The target was a DUF3906 domain-containing protein from Bacillaceae.

Target sequence: MNTYRIQMNCGQIAYLCDFFSQYEDEQIQTVLLSANRVQAVFEAKTPLDIEEAVKHLKQVFQLSKFGPGLYFTIKNM

Starting antibody Fv, numbered sequentially along each chain: VH: EVQLVQSGAEVKKPGASVKVSCKASGYTFIFSFIYWVRQAPGQGLEWIGEIFPLNRSTNFNEKFKSRATLTVDTSTSTAYLELSSLRSEDTAVYYCARDSALHYWGQGTLVTVSS VL: DIQMTQSPSSLSASVGDRVTITCKASQNVYNGLAWFQQKPGKAPKGLIRSATYLESGVPSRFSGSGSGTDFTLTISSLQPEDFATYYCQQDDGLSITFGQGTKVEIK

The predicted pose of the binder on its target:
Amino acid sequence: MNTYRIQMNCGQIAYLCDFFSQYEDEQIQTVLLSANRVQAVFEAKTPLDIEEAVKHLKQVFQLSKFGPGLYFTIKNM
Amino acid sequence: EVQLVQSGAEVKKPGASVKVSCKASGYTFIFSFIYWVRQAPGQGLEWIGEIFPLNRSTNFNEKFKSRATLTVDTSTSTAYLELSSLRSEDTAVYYCARDSALHYWGQGTLVTVSS
Amino acid sequence: DIQMTQSPSSLSASVGDRVTITCKASQNVYNGLAWFQQKPGKAPKGLIRSATYLESGVPSRFSGSGSGTDFTLTISSLQPEDFATYYCQQDDGLSITFGQGTKVEIK
């Protein structure tokens, strides 16, 4: 089990905050640590390595009802 | 169910201050922005600012930055807008709102500034 | 500061008409544009986010289009309950600005 600090950026960051603040699925769990108008930082707990974890987070958000129409980035800190 | 319940109407004199409360329920208060928007009688919507309760990060419309203060009390899940040095043109309905799409709005608080 | 200009400021239309409201931004806001409906004495209600994405529970007669600086809200067949004032709202990640509003009156 790995623990990562994940930075997300978006001009409408509130959508990512609403989705990832206490998110959990079979692969990953995230908790929101901080946010401002364009950036949020999360703690992610997952058996995935960092590259797979980031890919997974991007995928689940893009497939959610929030993802379409948003420009966002997700990266390891 | 998400609810935002605001404090009652206020009547103030020019030069005074007003503090409007917004009590939130039905969601985890600290994980969502609270936005403040006002509407003068017969006029359009005007964004004042927002606060993120978890870390108290704020952002303001420059027009209000010198007179507006946004705070939260996380123990009561309540957000506050304080506006100082009131003028007659500050007469408006003040709304709090929550969510990325501004989906949930309080009922509004009428603030009347008159001599 | 980004200025949002709506056209027209008001209009009157009959039930069943196609209504088009436009919103122009003073600079590129990409697709960071939302549309709100407000009825007298009520708080605003979100209709469309990200220029084209309909909010949950909003009737399909409402649609949005555009990107960059020029945006349009369309009501394909106006209903009596659509009497309201409509606002566009930009969020470029730095600030939030509303258009001045378009009042739609039913004949």

All structures and outcomes below were predicted by computation, and none was tested by experiment.

Consider heavy F52->L, in CDR-H2, where phenylalanine rested against target L32 and A35. Relative to the starting design, predicted affinity was raised. Leucine kept only the A35 contact, while heavy F31 gained target V31 and heavy S57 lost target N36. The smaller side chain may have let the neighbouring loops settle differently. This candidate became the running best.

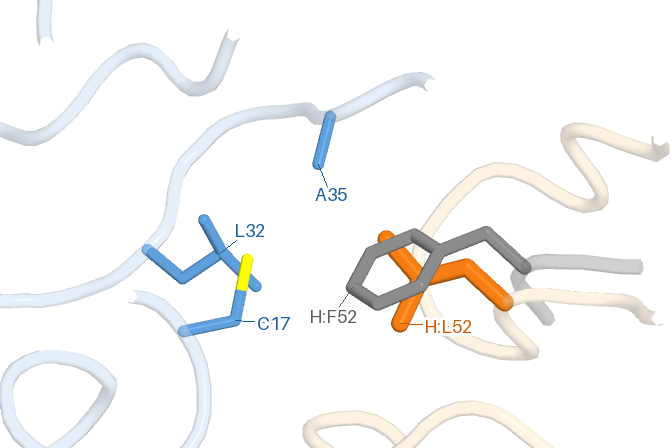
Heavy F52->L, with the old side chain in gray, the new one in orange, and target C17, L32 and A35 in blue. Throughout, dashed lines are the polar contacts of just the one model drawn; the text follows the consensus of the predictions, so the two can differ.

Heavy F33->R replaced a CDR-H1 ring that lay against target A35. The mutation left the antibody a far weaker predicted binder and was discarded. No reliable complex emerged, possibly because this largely nonpolar patch could not accommodate a charge.

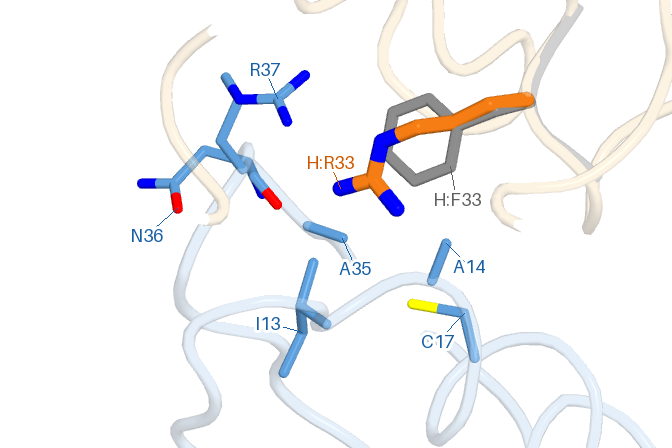
Heavy F33->R, overlaid on the earlier pose near target I13, A14, A35 and N36.

Light S50->A removed a hydroxyl from a CDR-L2 residue in contact with target G69. Weaker binding was computed, so serine stayed. Alanine only grazed target G69 and L70, suggesting that the hydroxyl helped the fit against this loop.

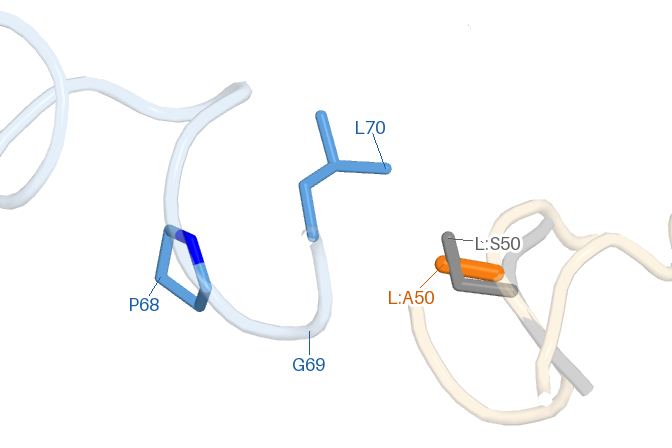
Light S50->A beside target P68, G69 and L70.

Consider heavy F31->N, in CDR-H1, where the ring spanned target S21, Q22, V31 and L32. Predicted affinity fell below that of the running best, and the candidate was dropped. Asparagine reached only S21. Heavy S32 gained a hydrogen bond to target D18 and heavy A101 met target Y15, but these apparently could not replace the broad aromatic contact.

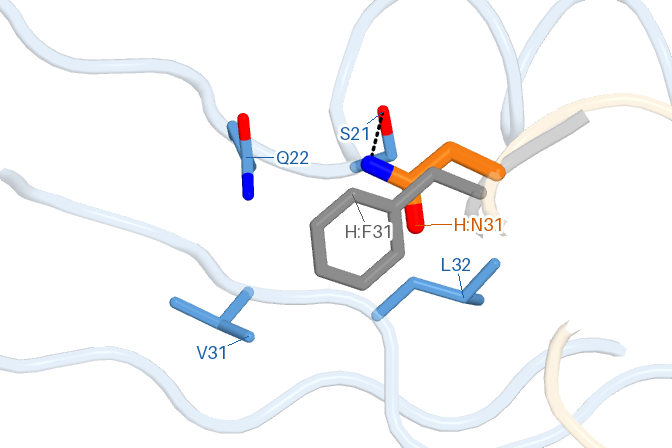
Heavy F31->N with target S21, Q22, V31 and L32.

Light R49->K changed a framework arginine that lay against target Y15 and F66 and hydrogen-bonded to the backbone of target K65 and P68. It left a far weaker predicted binder and was rejected. The candidate could not be placed with confidence. Since lysine preserved the charge, arginine's flat guanidinium group, with its several hydrogen-bond donors, was probably what mattered.

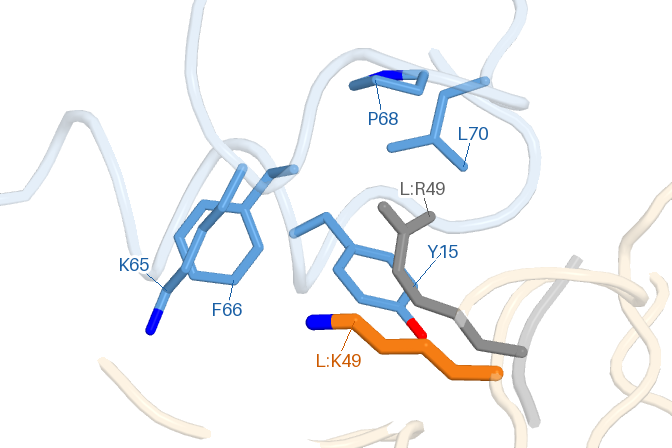
Light R49->K, overlaid on the earlier pose near target Y15, K65, F66 and P68.

Heavy D99->G removed a CDR-H3 carboxylate that sat close to target D18. Tighter binding was computed, and the mutation joined heavy F52->L in the running best. Glycine hardly contacted D18, but heavy S32 now hydrogen-bonded to that residue and heavy A101 met target Y15. Relief of repulsion between two negative charges was the likely reason.

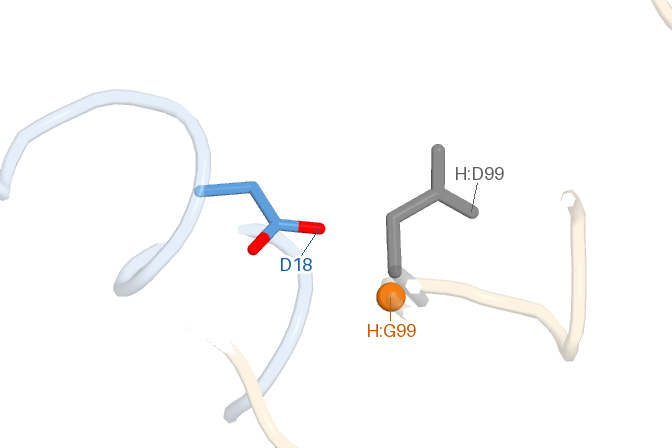
Heavy D99->G beside target D18.

Consider heavy Y35->A, at a CDR-H1 tyrosine that only brushed target A14. Relative to the running best, predicted affinity was greatly lowered, so tyrosine was retained. Alanine made no lasting target contact. So small a contact loss did not explain the result; the ring may have supported the surrounding antibody loops.

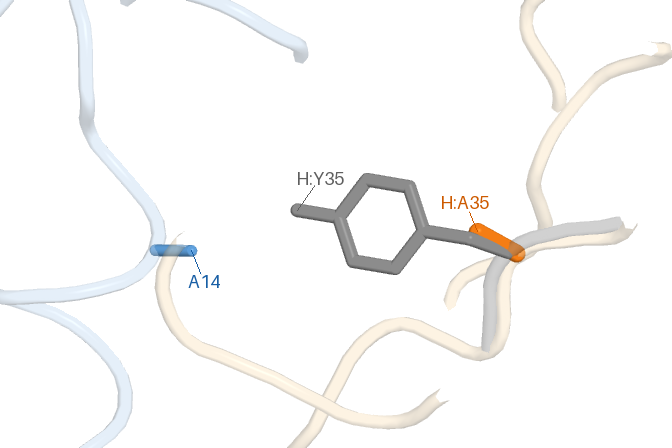
Heavy Y35->A beside target A14.

Light L94->W enlarged a CDR-L3 residue that grazed target R37. It left an about equally good predicted binder and was not carried forward. Tryptophan also only grazed R37, so its extra surface seemingly went unused.

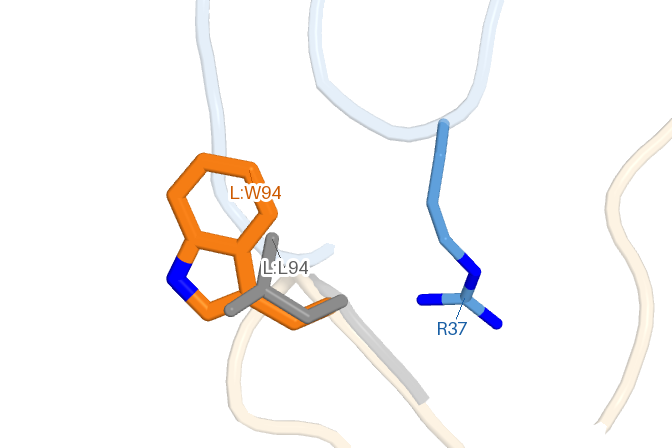
Light L94->W beside target R37.

Heavy N55->D put a charge on a CDR-H2 residue in faint contact with target S34 and A35. Much weaker binding was computed, and the mutation was set aside. No dependable pose was found. The faint contacts offered little explanation, though aspartate, lacking the amide's hydrogen-bond donor, may have been a poor neighbour for the target strand's backbone.

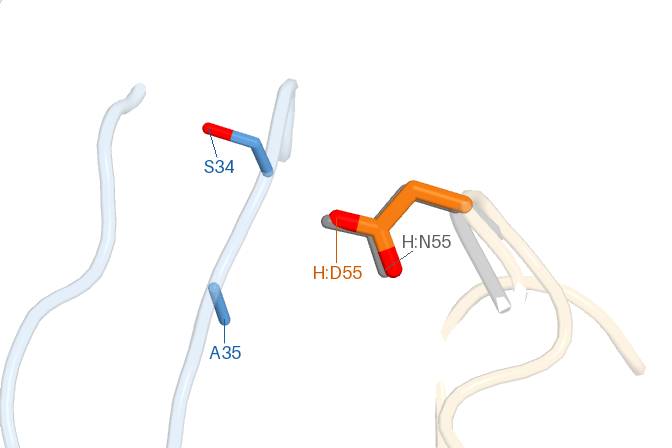
Heavy N55->D beside target S34 and A35.

Consider light D92->Y, at a CDR-L3 position with no consistent target contact. Predicted affinity was lowered, and the running best stood. Tyrosine brushed target G11, and light G93 formed a backbone-to-backbone hydrogen bond with it. However, light D91 lost its backbone hydrogen bond to target Q12 and its salt bridge to target R37, suggesting a costly shift of the loop.

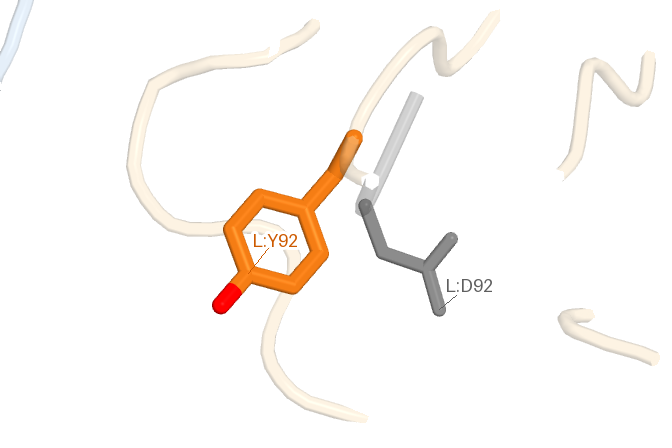
Light D92->Y, with no target residue near enough to be drawn.

Heavy E50->F replaced a CDR-H2 glutamate that formed a salt bridge with target R37. It left a far weaker predicted binder and was discarded. Phenylalanine found no stable contact. Although light L94 now met R37, light D91 lost its bonds to target Q12 and R37, and heavy F33 lost target N36. Replacing one acid apparently unsettled the whole network around the arginine.

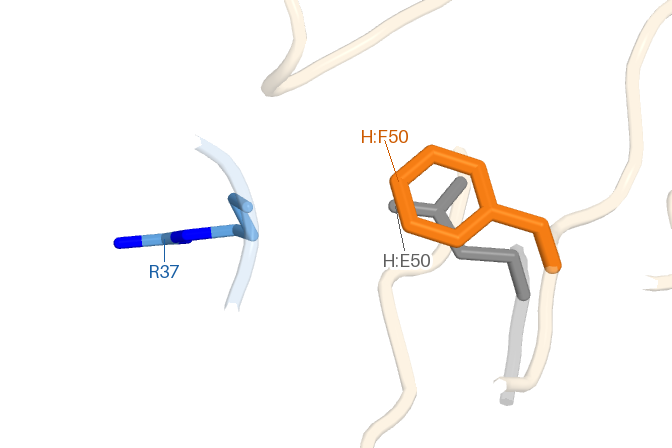
Heavy E50->F beside target R37.

Light D91->Y changed the CDR-L3 salt-bridge partner of target R37, which also touched target Q12 and made a backbone hydrogen bond to it. Far weaker binding was computed, so aspartate stayed. The complex could not be modelled reliably; lost charge pairing and added bulk could both have contributed.

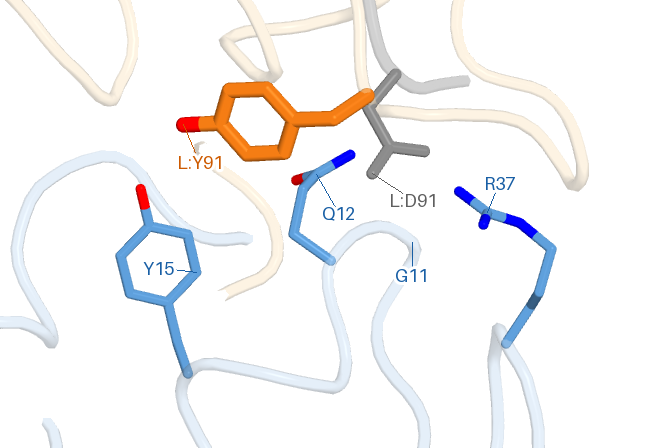
Light D91->Y, overlaid on the earlier pose near target G11, Q12, Y15 and R37.

Consider heavy E50->P, again at the glutamate paired with target R37. Relative to the running best, predicted affinity was sharply lowered, and the candidate was rejected. No trustworthy pose emerged. Proline may have strained the backbone, but loss of the carboxylate was the simplest explanation covering both mutations here.

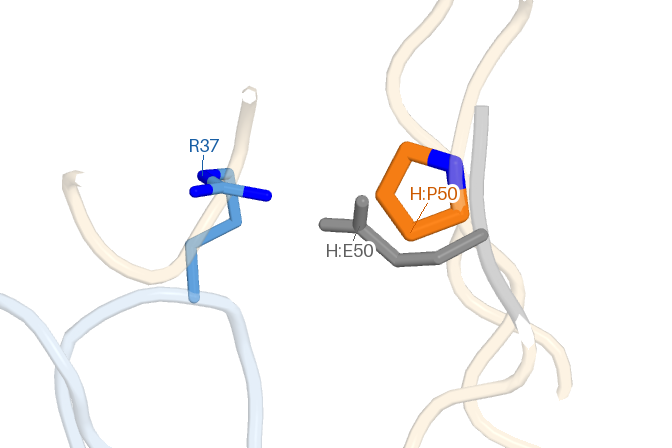
Heavy E50->P, overlaid on the earlier pose near target R37.

Light R49->E reversed the charge of the arginine that contacted target Y15 and F66 and, by now, hydrogen-bonded to the backbone of target K65, F66 and P68. It left a much weaker predicted binder and was dropped. Glutamate kept only the packing against F66. Light N31 and G93 gained contacts with target G69 and G11, respectively, but heavy F33 lost target A35 and N36, and heavy A101 lost target Y15. Like lysine, glutamate presumably could not reproduce arginine's hold on the backbone.

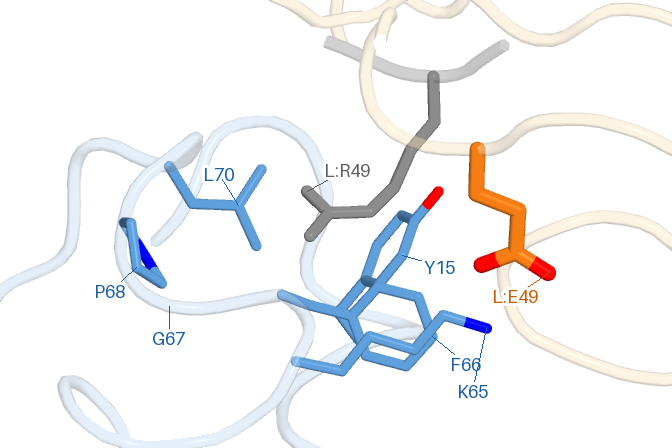
Light R49->E with target Y15, K65, F66 and P68.

Heavy F33->D replaced the ring that now covered target A14, A35 and N36. Far weaker binding was computed, and phenylalanine was kept. The candidate had no well-defined placement. With both charges disfavored here, the site appeared to need a nonpolar surface.

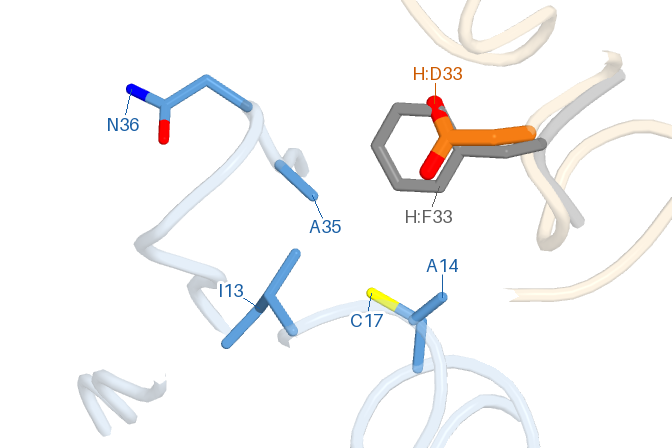
Heavy F33->D, overlaid on the earlier pose near target I13, A14, A35 and N36.

Consider heavy L54->T, in CDR-H2, where leucine nestled against target L32 and L33. Predicted affinity was lowered, leaving the running best unchanged. Threonine held only L33, and heavy F33 lost target N36. The shorter, more polar side chain probably covered the two target leucines less well.

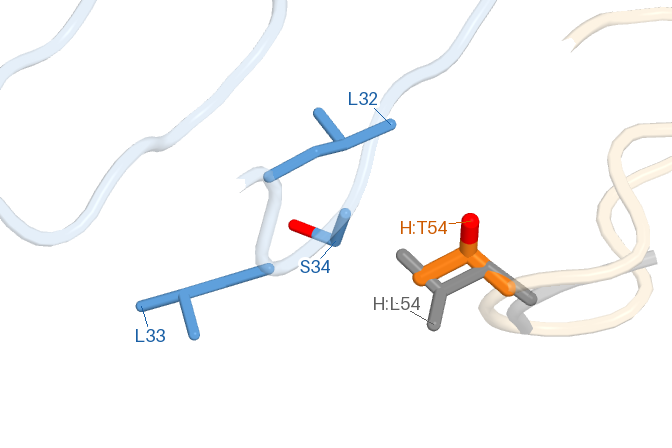
Heavy L54->T beside target L32, L33 and S34.

Light G93->M added a side chain to a CDR-L3 glycine whose backbone hydrogen-bonded to target R37. It left a far weaker predicted binder and was not kept. Methionine preserved that bond and reached target V38, while heavy S57 lost a hydrogen bond to the backbone of target A35. These changes hardly explained so large an effect; the loop may have needed glycine's small size or backbone freedom.

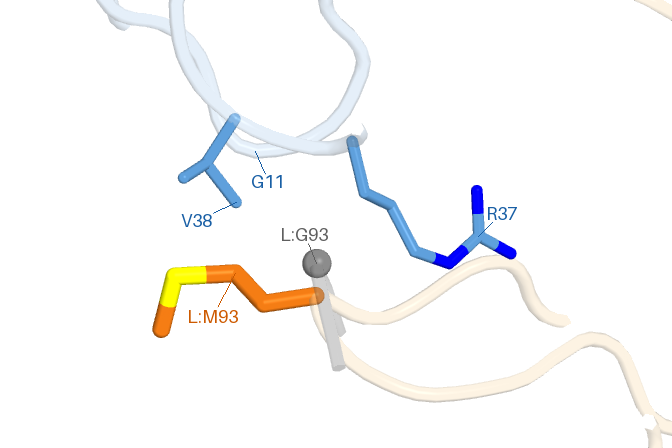
Light G93->M with target G11, R37 and V38.

Heavy N59->T altered a CDR-H2 residue lying against target R37. Tighter binding was computed, and the candidate became the running best. Threonine lay against the same arginine, so the contacts did not explain the gain, although its branched side chain may have steadied the antibody strand.

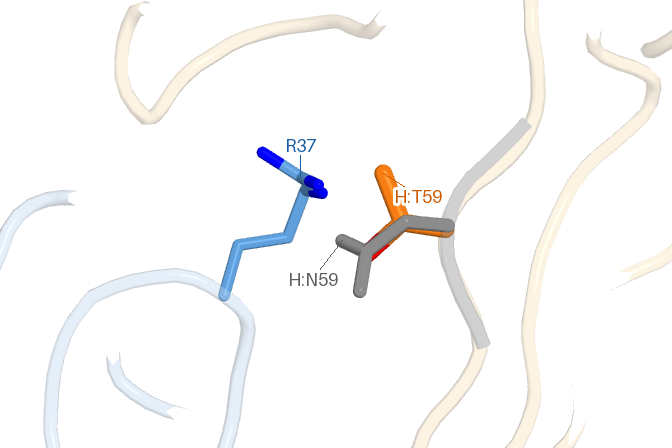
Heavy N59->T beside target R37.

The best design overall carried heavy F52->L/N59->T/D99->G and was predicted to bind far better than the starting antibody.

Final sequence: VH: EVQLVQSGAEVKKPGASVKVSCKASGYTFIFSFIYWVRQAPGQGLEWIGEILPLNRSTTFNEKFKSRATLTVDTSTSTAYLELSSLRSEDTAVYYCARGSALHYWGQGTLVTVSS VL: DIQMTQSPSSLSASVGDRVTITCKASQNVYNGLAWFQQKPGKAPKGLIRSATYLESGVPSRFSGSGSGTDFTLTISSLQPEDFATYYCQQDDGLSITFGQGTKVEIK

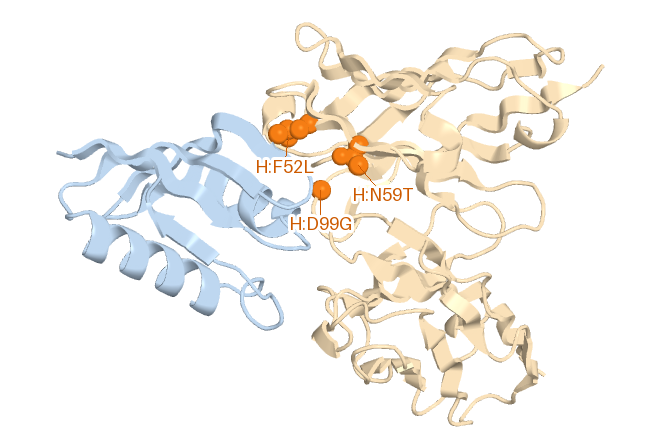
The whole final complex, with the target in pale blue, the antibody in pale orange and the side chains that differ from the start as orange spheres.

The predictions favored a binder that met target R37 with two acids, heavy E50 and light D91, and placed threonine alongside at heavy position 59. They also favored arginine at light position 49, where it could lie against target Y15 and F66 and donate hydrogen bonds to the backbone of the target's K65 to P68 loop; positive charge alone was insufficient. Nearby, light S50 suited target G69 better than alanine did.

Across the target's helix and neighbouring strands, the preference was for hydrophobic side chains: rings at heavy F31 and F33, and leucines at heavy positions 52 and 54. Heavy Y35, heavy N55, light D92 and light G93 were worth preserving despite making little or no side-chain contact. The changes to avoid, according to the predictions, were an acid at heavy position 99 facing target D18, either charge at heavy position 33, smaller polar residues at heavy positions 31 and 54, bulky residues at light positions 91 to 93, and the loss of either acid around target R37.